Side-chain edits to a helical minibinder against a LysR-family regulator

The chemical problem at this site is to cover a largely nonpolar, helical surface while accommodating the polar side chains and exposed backbone around it. The target is a bacterial regulatory helix-turn-helix protein of the LysR family, from Pseudomonadota, and the sequence used may represent a single domain. The binder is a 69-residue minibinder that meets it with two helices and the loop between them. All structures and binding outcomes here are computational estimates, and none has been measured.

Target sequence: MLSRRKLPSLNALRAFESAGRKLSFRAAADELGVTQGAIAQQVRALEEHLGVTLFQRLPRGLALTPEGANYLVNMTHAFDILTE

Starting binder sequence: EEEEEEEEEEDEELIKAVFKAFSYFSNALREIAKASGAFSEDDIKSFLKDLMPELIAWKKEIIKRRKKK

Folding the sequences together gives this model.
């Protein structure tokens, strides 16, 4: 009970995984059936909780940080297993 | 019975998938904690404890939707 504060939700993990795989918050929103703002909020909450930056905004678009890319590999494996 | 046997196979698939997915997520979180010092072991254990029932519920929903047809 006391420790559930600041814990990322499964929704935040799904938002990160989809956005990282597609490199687009809009595409992730479409995939998950939510708004683009909801994806951005969930990703920001996850980054805050982990204490790392997972995405970087470049002039040419959204990209993963090295930490984000590394984290994504395990997340994609996990969700692929769950969705099979 | 046939339903009982099929249900046991689905429970085994559910447990296997959830546990394997949980392992991947745990590895990622521990890697970040080790590199950055962002989380204590207690934080990691608490997070993983809360995550497990959500993974189970979600995998059950996926299996249920697959059988809807």
């Amino acid at each position: 009970m006391l420790s559930r504060r600041k814990l990322p939700s499964l929704n935040a993990l799904r938002a990160f995984e989809s956005a990282g795989r597609k490199l687009s918050f809009r595409a992730a929103a479409d995939e998950l059936g939510v708004t683009q703002g909801a994806i951005a909020q969930q990703v920001r909450a996850l980054e805050e909780h982990l204490g790392v930056t997972l995405f970087q905004r470049l002039p040419r678009g959204l990209a993963l940080t090295p930490e984000g890319a590394n984290y994504l590999v395990n997340m994609t494996h996990a969700f692929d297993i769950l969705t099979e | 019975e046939e339903e009982e046997e099929e249900e046991e196979e689905e429970d085994e698939e559910l447990i296997k998938a959830v546990f394997k997915a949980f392992s991947y997520f745990s590895n990622a979180l521990r890697e970040i904690a080790k590199a950055s010092g962002a989380f204590s072991e207690d934080d990691i254990k608490s997070f993983l404890k809360d995550l497990m029932p959500e993974l189970i519920a979600w995998k059950k929903e996926i299996i249920k939707r697959r059988k809807k047809k």

In the starting model, the binder's first helix lies along the target from Tyr71 to Leu82, and its loop rests on target His49 and Leu50. Its second helix runs past target Leu7, Leu10 and Leu13 to the end of the chain at Glu84. Each mutant is made from the best design so far and compared with it, and every edit refers to a binder position.

1. Y24N/I32T/S46N comes out behind in the prediction and is not kept. In the starting design, Tyr24 of the first helix lies against target Asn74, His77, Ala78 and Ile81, and Ile32 against target Val52 and Tyr71. Ser46, in the second helix, only grazes target Leu7. The mutant yields no reliable bound structure. Shrinking Tyr24 and Ile32 to polar residues probably removes useful nonpolar surface, although the edits cannot be judged separately.

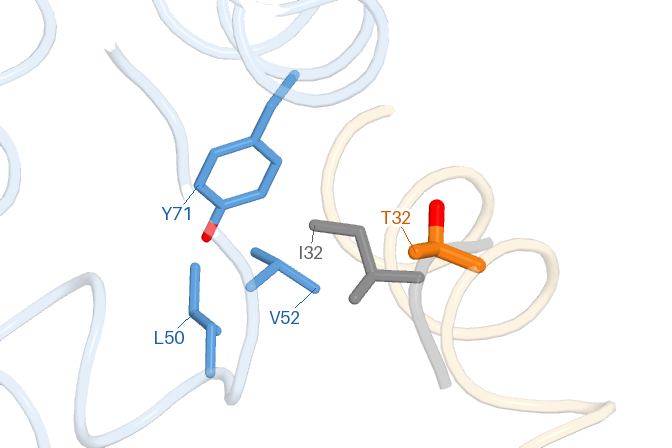
I32T is overlaid on the earlier design's pose near target Leu50, Val52 and Tyr71, with the old side chain gray, the new one orange and target residues blue. The close-ups each come from a single predicted structure, whose polar contacts are dashed; the discussion ignores those that don't recur across predictions.

2. K20L is predicted to be tolerated, with no gain, so Lys20 stays. Lysine and leucine at this first-helix position both rest against target Ile81. The hydrocarbon stem of lysine may already supply what that contact needs.

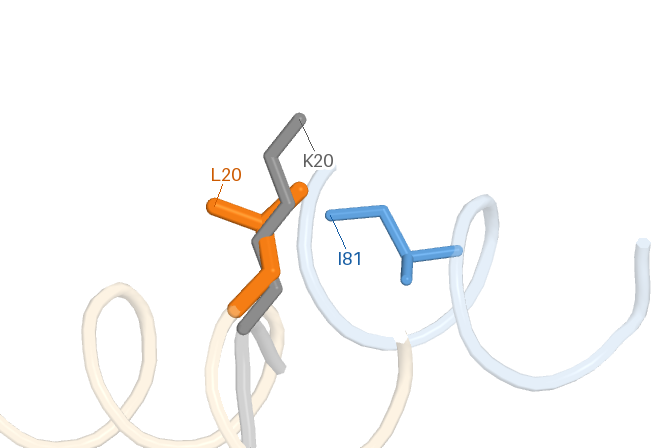
K20L is shown beside target Ile81.

3. V18G/A38V/F39M underperforms in silico and is set aside. Val18 in the first helix and Ala38 in the loop make only marginal contact, with target Leu82 and Leu50 respectively, while loop residue Phe39 covers target His49 and Leu50. The mutant cannot be placed on the target with confidence. Glycine could weaken the helix, and the other edits could reshape the loop, but no single cause is established.

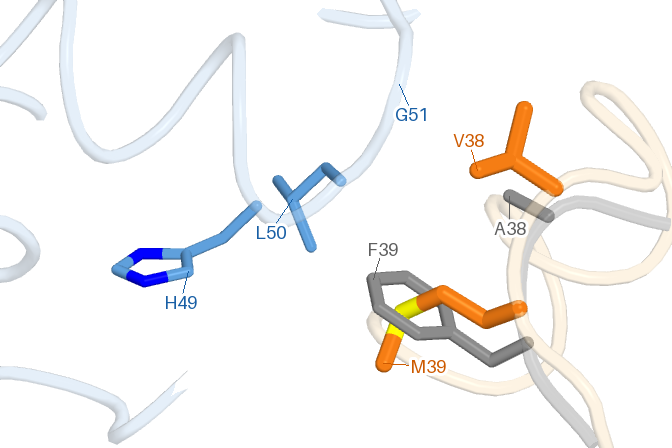
F39M and A38V are shown with target His49, Leu50 and Gly51.

4. I62V leaves predicted affinity about the same and is not adopted. Valine, one carbon smaller, keeps the contact that isoleucine makes from the second helix to target Thr83. Binder Lys59 also gains a hydrogen bond to the backbone of target Ile81, without evident benefit. Either branched side chain seems adequate here.

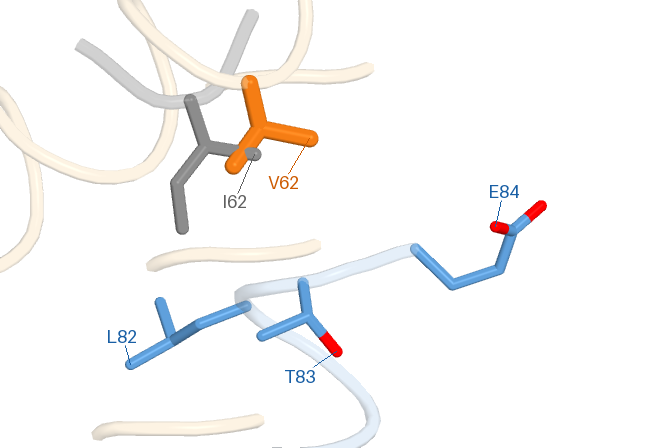
I62V is shown near target Leu82, Thr83 and Glu84.

5. A28G is superior by the score and becomes the best design so far. Ala28 in the first helix presses against target Tyr71 and Asn74, whereas glycine hardly reaches them. Since glycine usually costs helix stability and here makes less contact, the improvement has no direct explanation. One possibility is that removing the methyl group lets neighboring residues settle more closely on the target.

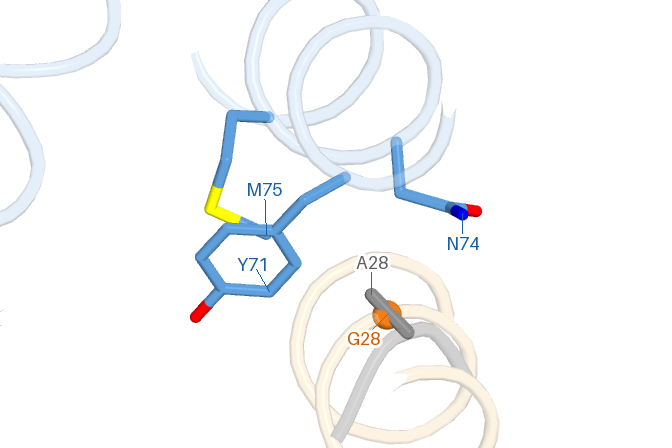
A28G is shown with target Tyr71, Asn74 and Met75.

6. With A21V/F25V/L29W, predicted affinity is much lower, and the edits are discarded. All lie in the first helix. Before editing, Ala21 fits against target Ala78 and Leu82, Phe25 spans target Leu13, Met75, Ala78, Phe79 and Leu82, and Leu29 brushes target Leu50 and Tyr71. No dependable complex emerges for the mutant. Valine cannot fill the space of the Phe25 ring, and the larger residues at 21 and 29 may crowd the interface, so several causes are plausible.

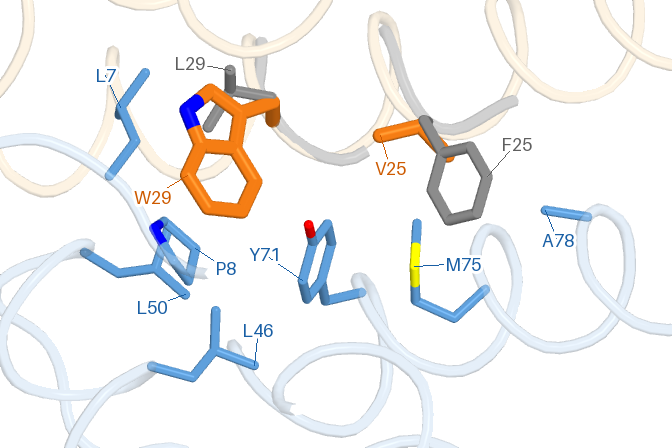
F25V and L29W are shown among target Leu7, Pro8, Leu46, Leu50, Tyr71, Met75 and Ala78.

7. I32V/F39Y/F47Q comes out level in the prediction and is not carried forward. Val32 retains the contacts of isoleucine with target Leu50, Val52 and Tyr71, and Gln47 in the second helix meets target Leu7 as phenylalanine does. Tyr39 stays on target Leu50 and now also leans on His49, hydrogen bonding to its side chain and backbone. Binder Asn27 gains a hydrogen bond to target Asn74. These bonds bring no net advantage, perhaps because they replace bonds to water or offset lost nonpolar bulk.

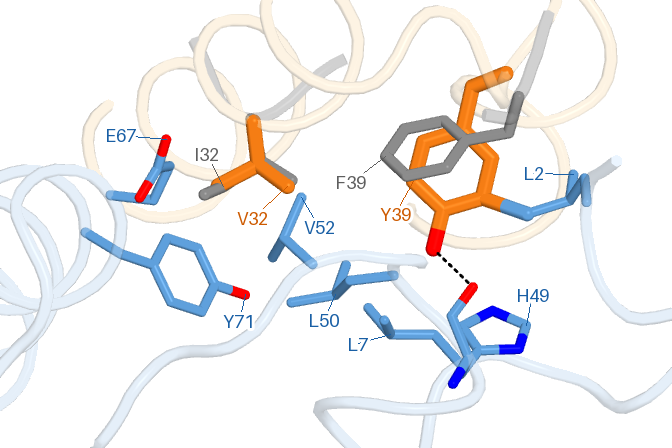
I32V and F39Y are shown with surrounding target residues, including His49, Leu50, Val52 and Tyr71.

8. K20H/F47G/L55K is predicted to be severely damaging and is dropped. It alters the binder residues that meet target Ile81, Leu7 and Leu10, respectively, and leaves no trustworthy binding pose. Gly47 removes a side chain and may loosen the second helix, while Lys55 brings a charge to that helix beside a target leucine. Either could matter, and a contribution from His20 is not excluded.

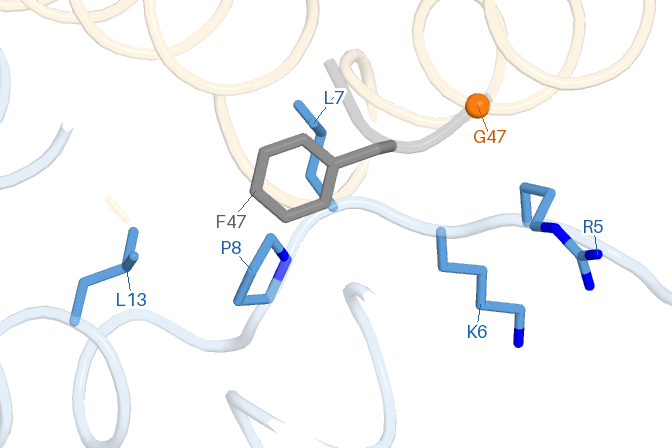
F47G is shown near target Arg5, Lys6, Leu7, Pro8 and Leu13.

9. I32L/W58F/I62V outperforms the best design so far in silico and replaces it. Leu32 keeps target Val52 and Tyr71 but exchanges Leu50 for Glu67. In the second helix, Phe58 holds the contacts of tryptophan with target Leu10, Arg14, Leu82 and Thr83 while giving up Phe79, and Val62 remains on Thr83. Elsewhere, binder Phe25 reaches target Leu10 and binder Phe47 reaches target Leu13, suggesting a closer fit of the nonpolar core. I62V alone was neutral earlier, which points toward the other edits or the combination.

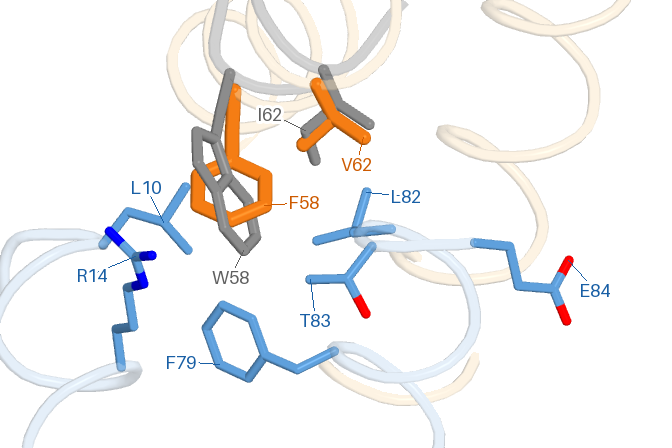
W58F and I62V are shown with target Leu10, Arg14, Phe79, Leu82, Thr83 and Glu84.

10. A21Q/L29K/F39M falls far behind in the prediction and is rejected. Ala21 had been tucked against target Ala78 and Leu82, Leu29 lightly touching Leu50 and Tyr71, and Phe39 resting on Leu50. The mutant has no credible bound arrangement. A larger polar residue at 21 and a charge at 29 may both suit these nonpolar surroundings poorly, and the effect of Met39 is again unresolved.

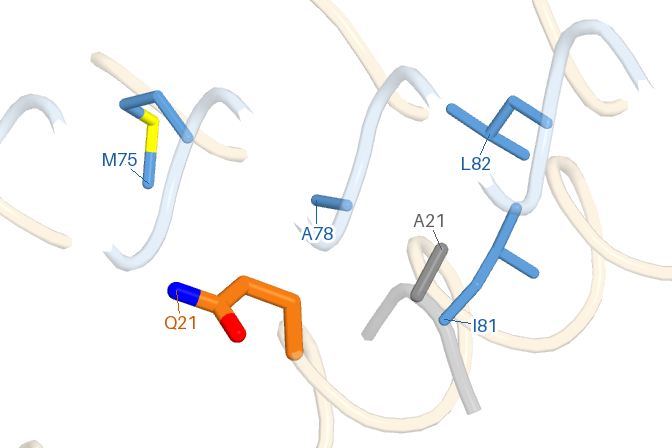
A21Q is overlaid on the earlier design's pose near target Met75, Ala78, Ile81 and Leu82.

11. N27Y/D43N/K59L is markedly inferior by the score and is not retained. In the best design so far, Asn27 hydrogen bonds to target Asn74, and Asp43 in the second helix has no consistent partner. Lys59 lies on target Leu82 and hydrogen bonds to the backbone of Ile81, Leu82 and Glu84. The mutant's position on the target is uncertain. Leucine has no amino group to donate those backbone bonds, a plausible cause of the loss, though the bulky Tyr27 could also interfere.

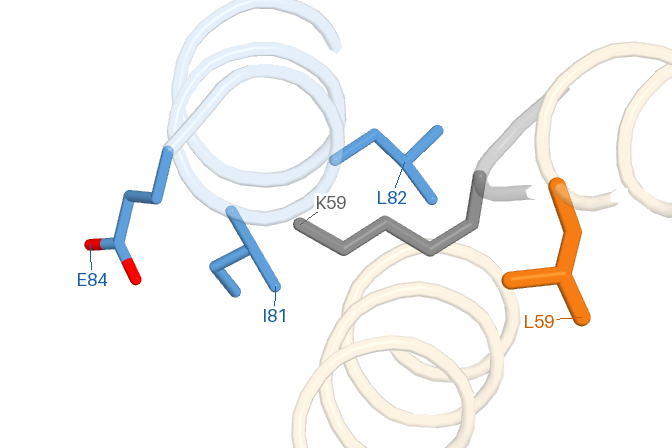
K59L is overlaid on the earlier design's pose beside target Ile81, Leu82 and Glu84.

12. L29Y/L32I/L55A makes little difference to predicted affinity, and the best design so far stands. Where leucine made only slight contact, Tyr29 lies against target His49 and Leu50 and hydrogen bonds to His49. Ile32 regains target Leu50 in place of Glu67, and Ala55 largely withdraws from target Leu10. Gains and losses may cancel, but position 29 can evidently accommodate an aromatic ring in this model.

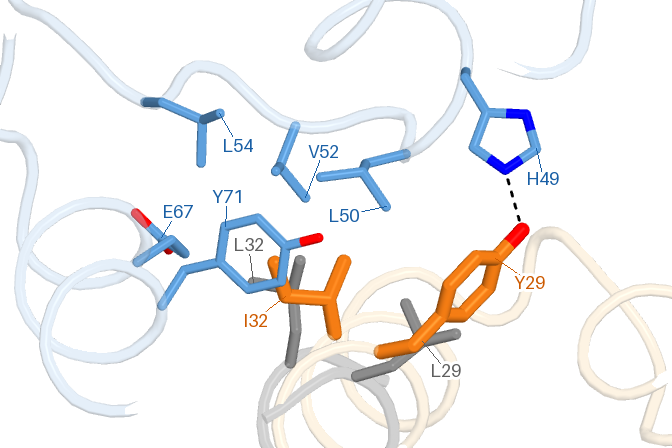
L32I and L29Y are shown with target His49, Leu50, Val52, Leu54, Glu67 and Tyr71.

13. F39L is about equal by the score, so Phe39 is kept. Leucine contacts target Leu50 just as phenylalanine does. This loop position therefore appears not to require an aromatic ring.

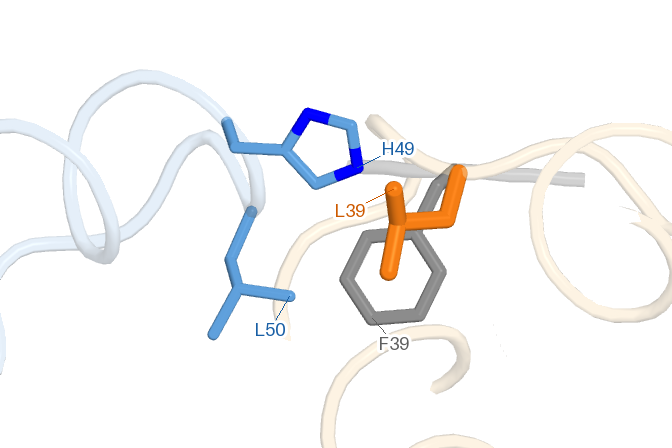
F39L is shown beside target His49 and Leu50.

14. L32D lowers predicted affinity sharply and is discarded. Leu32 sits against target Val52, Glu67 and Tyr71, and with aspartate there is no longer a convincing complex. This single edit isolates the sensitivity of position 32. A carboxylate would probably have to shed water beside nonpolar groups while facing the like charge of Glu67.

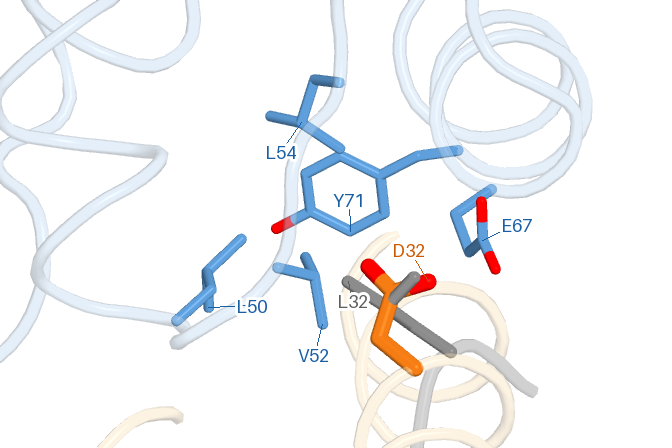
L32D is shown among target Leu50, Val52, Leu54, Glu67 and Tyr71.

15. N27R/D43K/D50K is predicted to be advantageous, and all its edits are carried forward. Arg27 loses the hydrogen bond of asparagine to target Asn74 and only skims that residue. Lys43, unlike the aspartate, lies along target His49 and hydrogen bonds to its backbone. In the second helix, Lys50 extends the contact of Asp50 from target Leu7 to Pro8 and Ser9. Binder Leu29 also settles onto target Leu50 and Tyr71, and binder Phe47 onto target Leu46. The reach of the lysines may account for the gain, but the net charge also changes considerably, and no edit is isolated.

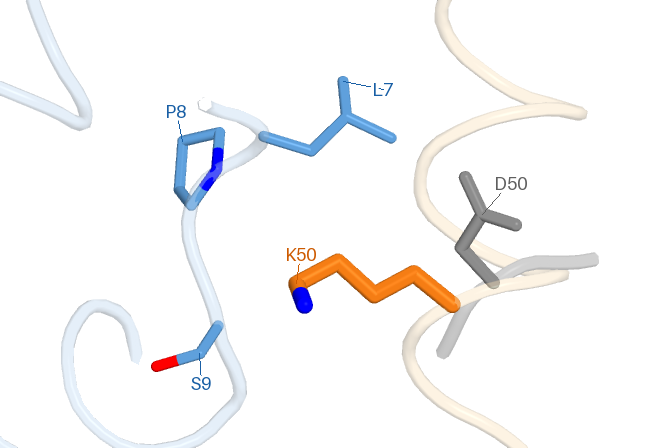
D50K is shown with target Leu7, Pro8 and Ser9.

16. Predicted affinity is lower for K20I/Y24L/K50T, which is not kept. Ile20 preserves the contact with target Ile81. Leu24 still meets target His77 and Ala78 but, unlike tyrosine, misses Ile81. Thr50 scarcely reaches target Leu7 and Pro8 and loses Ser9. Reduced coverage at positions 24 and 50 is the likelier explanation, since another aliphatic residue at 20 was neutral.

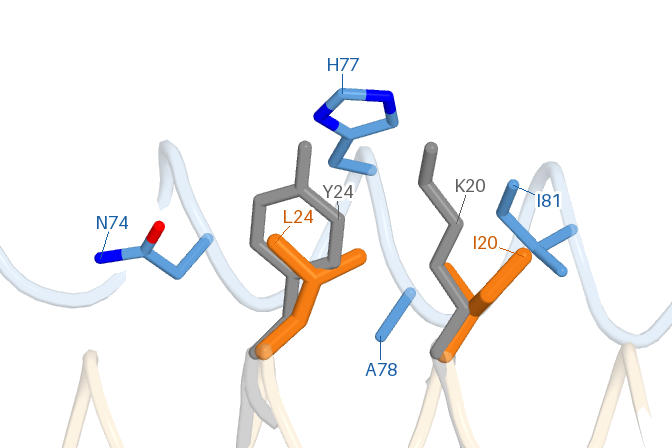
Y24L and K20I are shown with target Asn74, His77, Ala78 and Ile81.

17. R27Q/E31V/K50Q is inferior by the score and is set aside. Gln27 makes fuller contact with target Asn74 than arginine does, but Val31, also in the first helix, loses the hydrogen bond from Glu31 to Asn74 and only brushes Asn70 and Asn74. Gln50 touches target Leu7 and hydrogen bonds to the backbone of Pro8, yet no longer covers Pro8 and Ser9 as lysine does. Binder Leu29 also leaves target Leu50. The new contacts apparently fail to compensate for these losses.

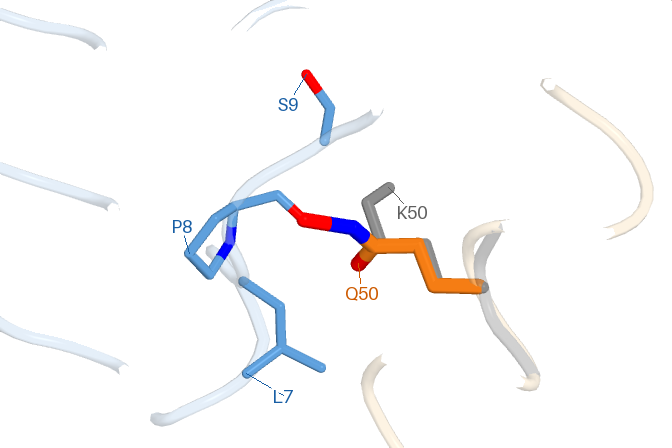
K50Q is shown beside target Leu7, Pro8 and Ser9.

18. L32K/F47M/K50S underperforms badly in silico and is rejected. Lys32 retains target Val52, Glu67 and Tyr71 but loses Leu54. Met47 keeps target Pro8 and Leu50 and adds His49, while giving up Leu13 and Leu46. Ser50 has only slight contact with target Leu7 and Pro8. The hydrogen bonds from binder Glu31 to target Asn74 and from binder Lys43 to the His49 backbone disappear, as does the contact of binder Ala38 with target Gly51. Together with L32D, this suggests that position 32 disfavors either charge, although the other edits may share responsibility.

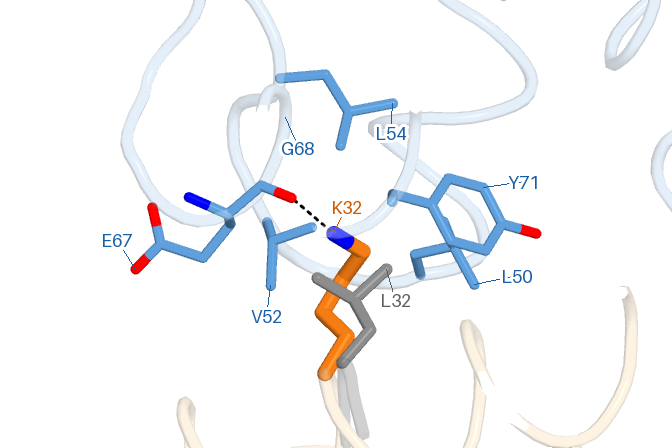
L32K is shown among target Leu50, Val52, Leu54, Glu67, Gly68 and Tyr71.

19. A35R/A38K/L55A comes out ahead in the prediction and is adopted. Arg35 reaches from the first helix to target Asn70, where alanine had no stable contact. Lys38 extends the loop's contact from target Gly51 to Val52. Ala55 nearly loses the contacts of leucine with target Leu10 and Leu82, while binder Ala21 gains target Ile81. The long side chains may help by widening the interface at its edge, though the individual contributions are unknown.

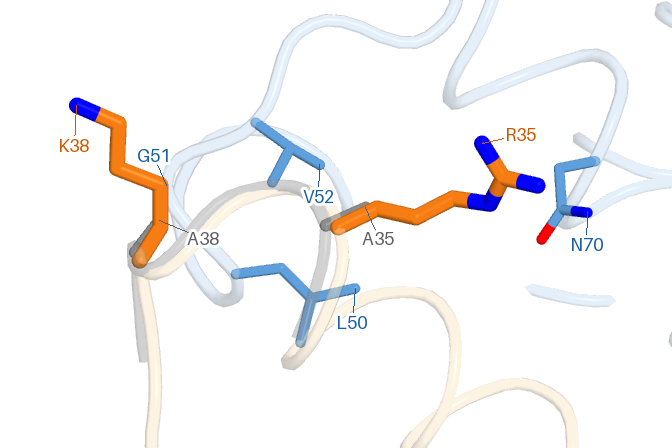
A38K and A35R are shown with target Leu50, Gly51, Val52 and Asn70.

Mutant 19 is the best design overall. It carries N27R/A28G/I32L/A35R/A38K/D43K/D50K/L55A/W58F/I62V, has a confidently modelled interface, and is far superior to the starting design in the prediction.

Final binder sequence: EEEEEEEEEEDEELIKAVFKAFSYFSRGLRELAKRSGKFSEDKIKSFLKKLMPEAIAFKKEVIKRRKKK

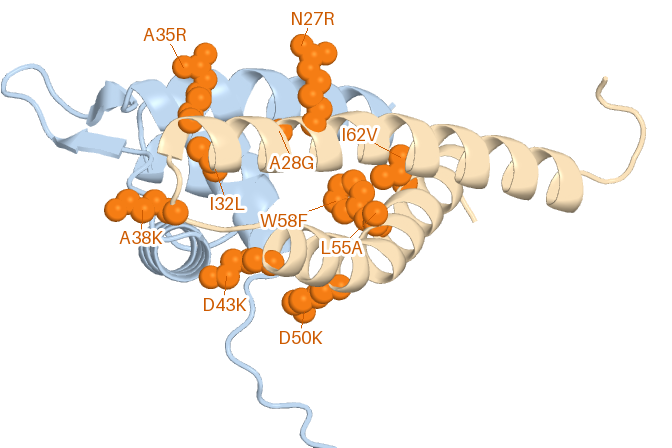
The final complex is shown with the target pale blue, the binder pale orange and side chains that differ from the start as orange spheres.

For this target, the predictions favor a nonpolar center bordered by long polar side chains. In the binder's first helix, Phe25 lies among target Leu10, Leu13, Met75, Ala78, Phe79 and Leu82, flanked by the small Ala21 and the broad ring of Tyr24. Glycine is preferred to alanine at 28, the only gain traced to a single edit. Position 32 favors an aliphatic residue against target Val52 and Tyr71, and position 39 accepts phenylalanine, leucine or tyrosine on target Leu50. Phe47, Leu51 and Phe58 continue the nonpolar surface along the second helix, although glutamine at 47 is tolerated in one combination and 55 can be as small as alanine.

Around this center, the favored design places lysine at 38, 43 and 50 and arginine at 35, reaching target Gly51 and Val52, His49, the Leu7 to Ser9 loop, and Asn70, respectively. Binder Glu31 hydrogen bonds to target Asn74, while Glu54, Lys59 and Arg66 bond to the target backbone at Leu10 and near the chain end. The clearest thing to avoid is aspartate at 32. On the weaker evidence of combined edits, the predictions also disfavor lysine at 29, 32 or 55, larger residues at 21, smaller ones at 24, 25 or 50, and loss of the Glu31 or Lys59 hydrogen bonds.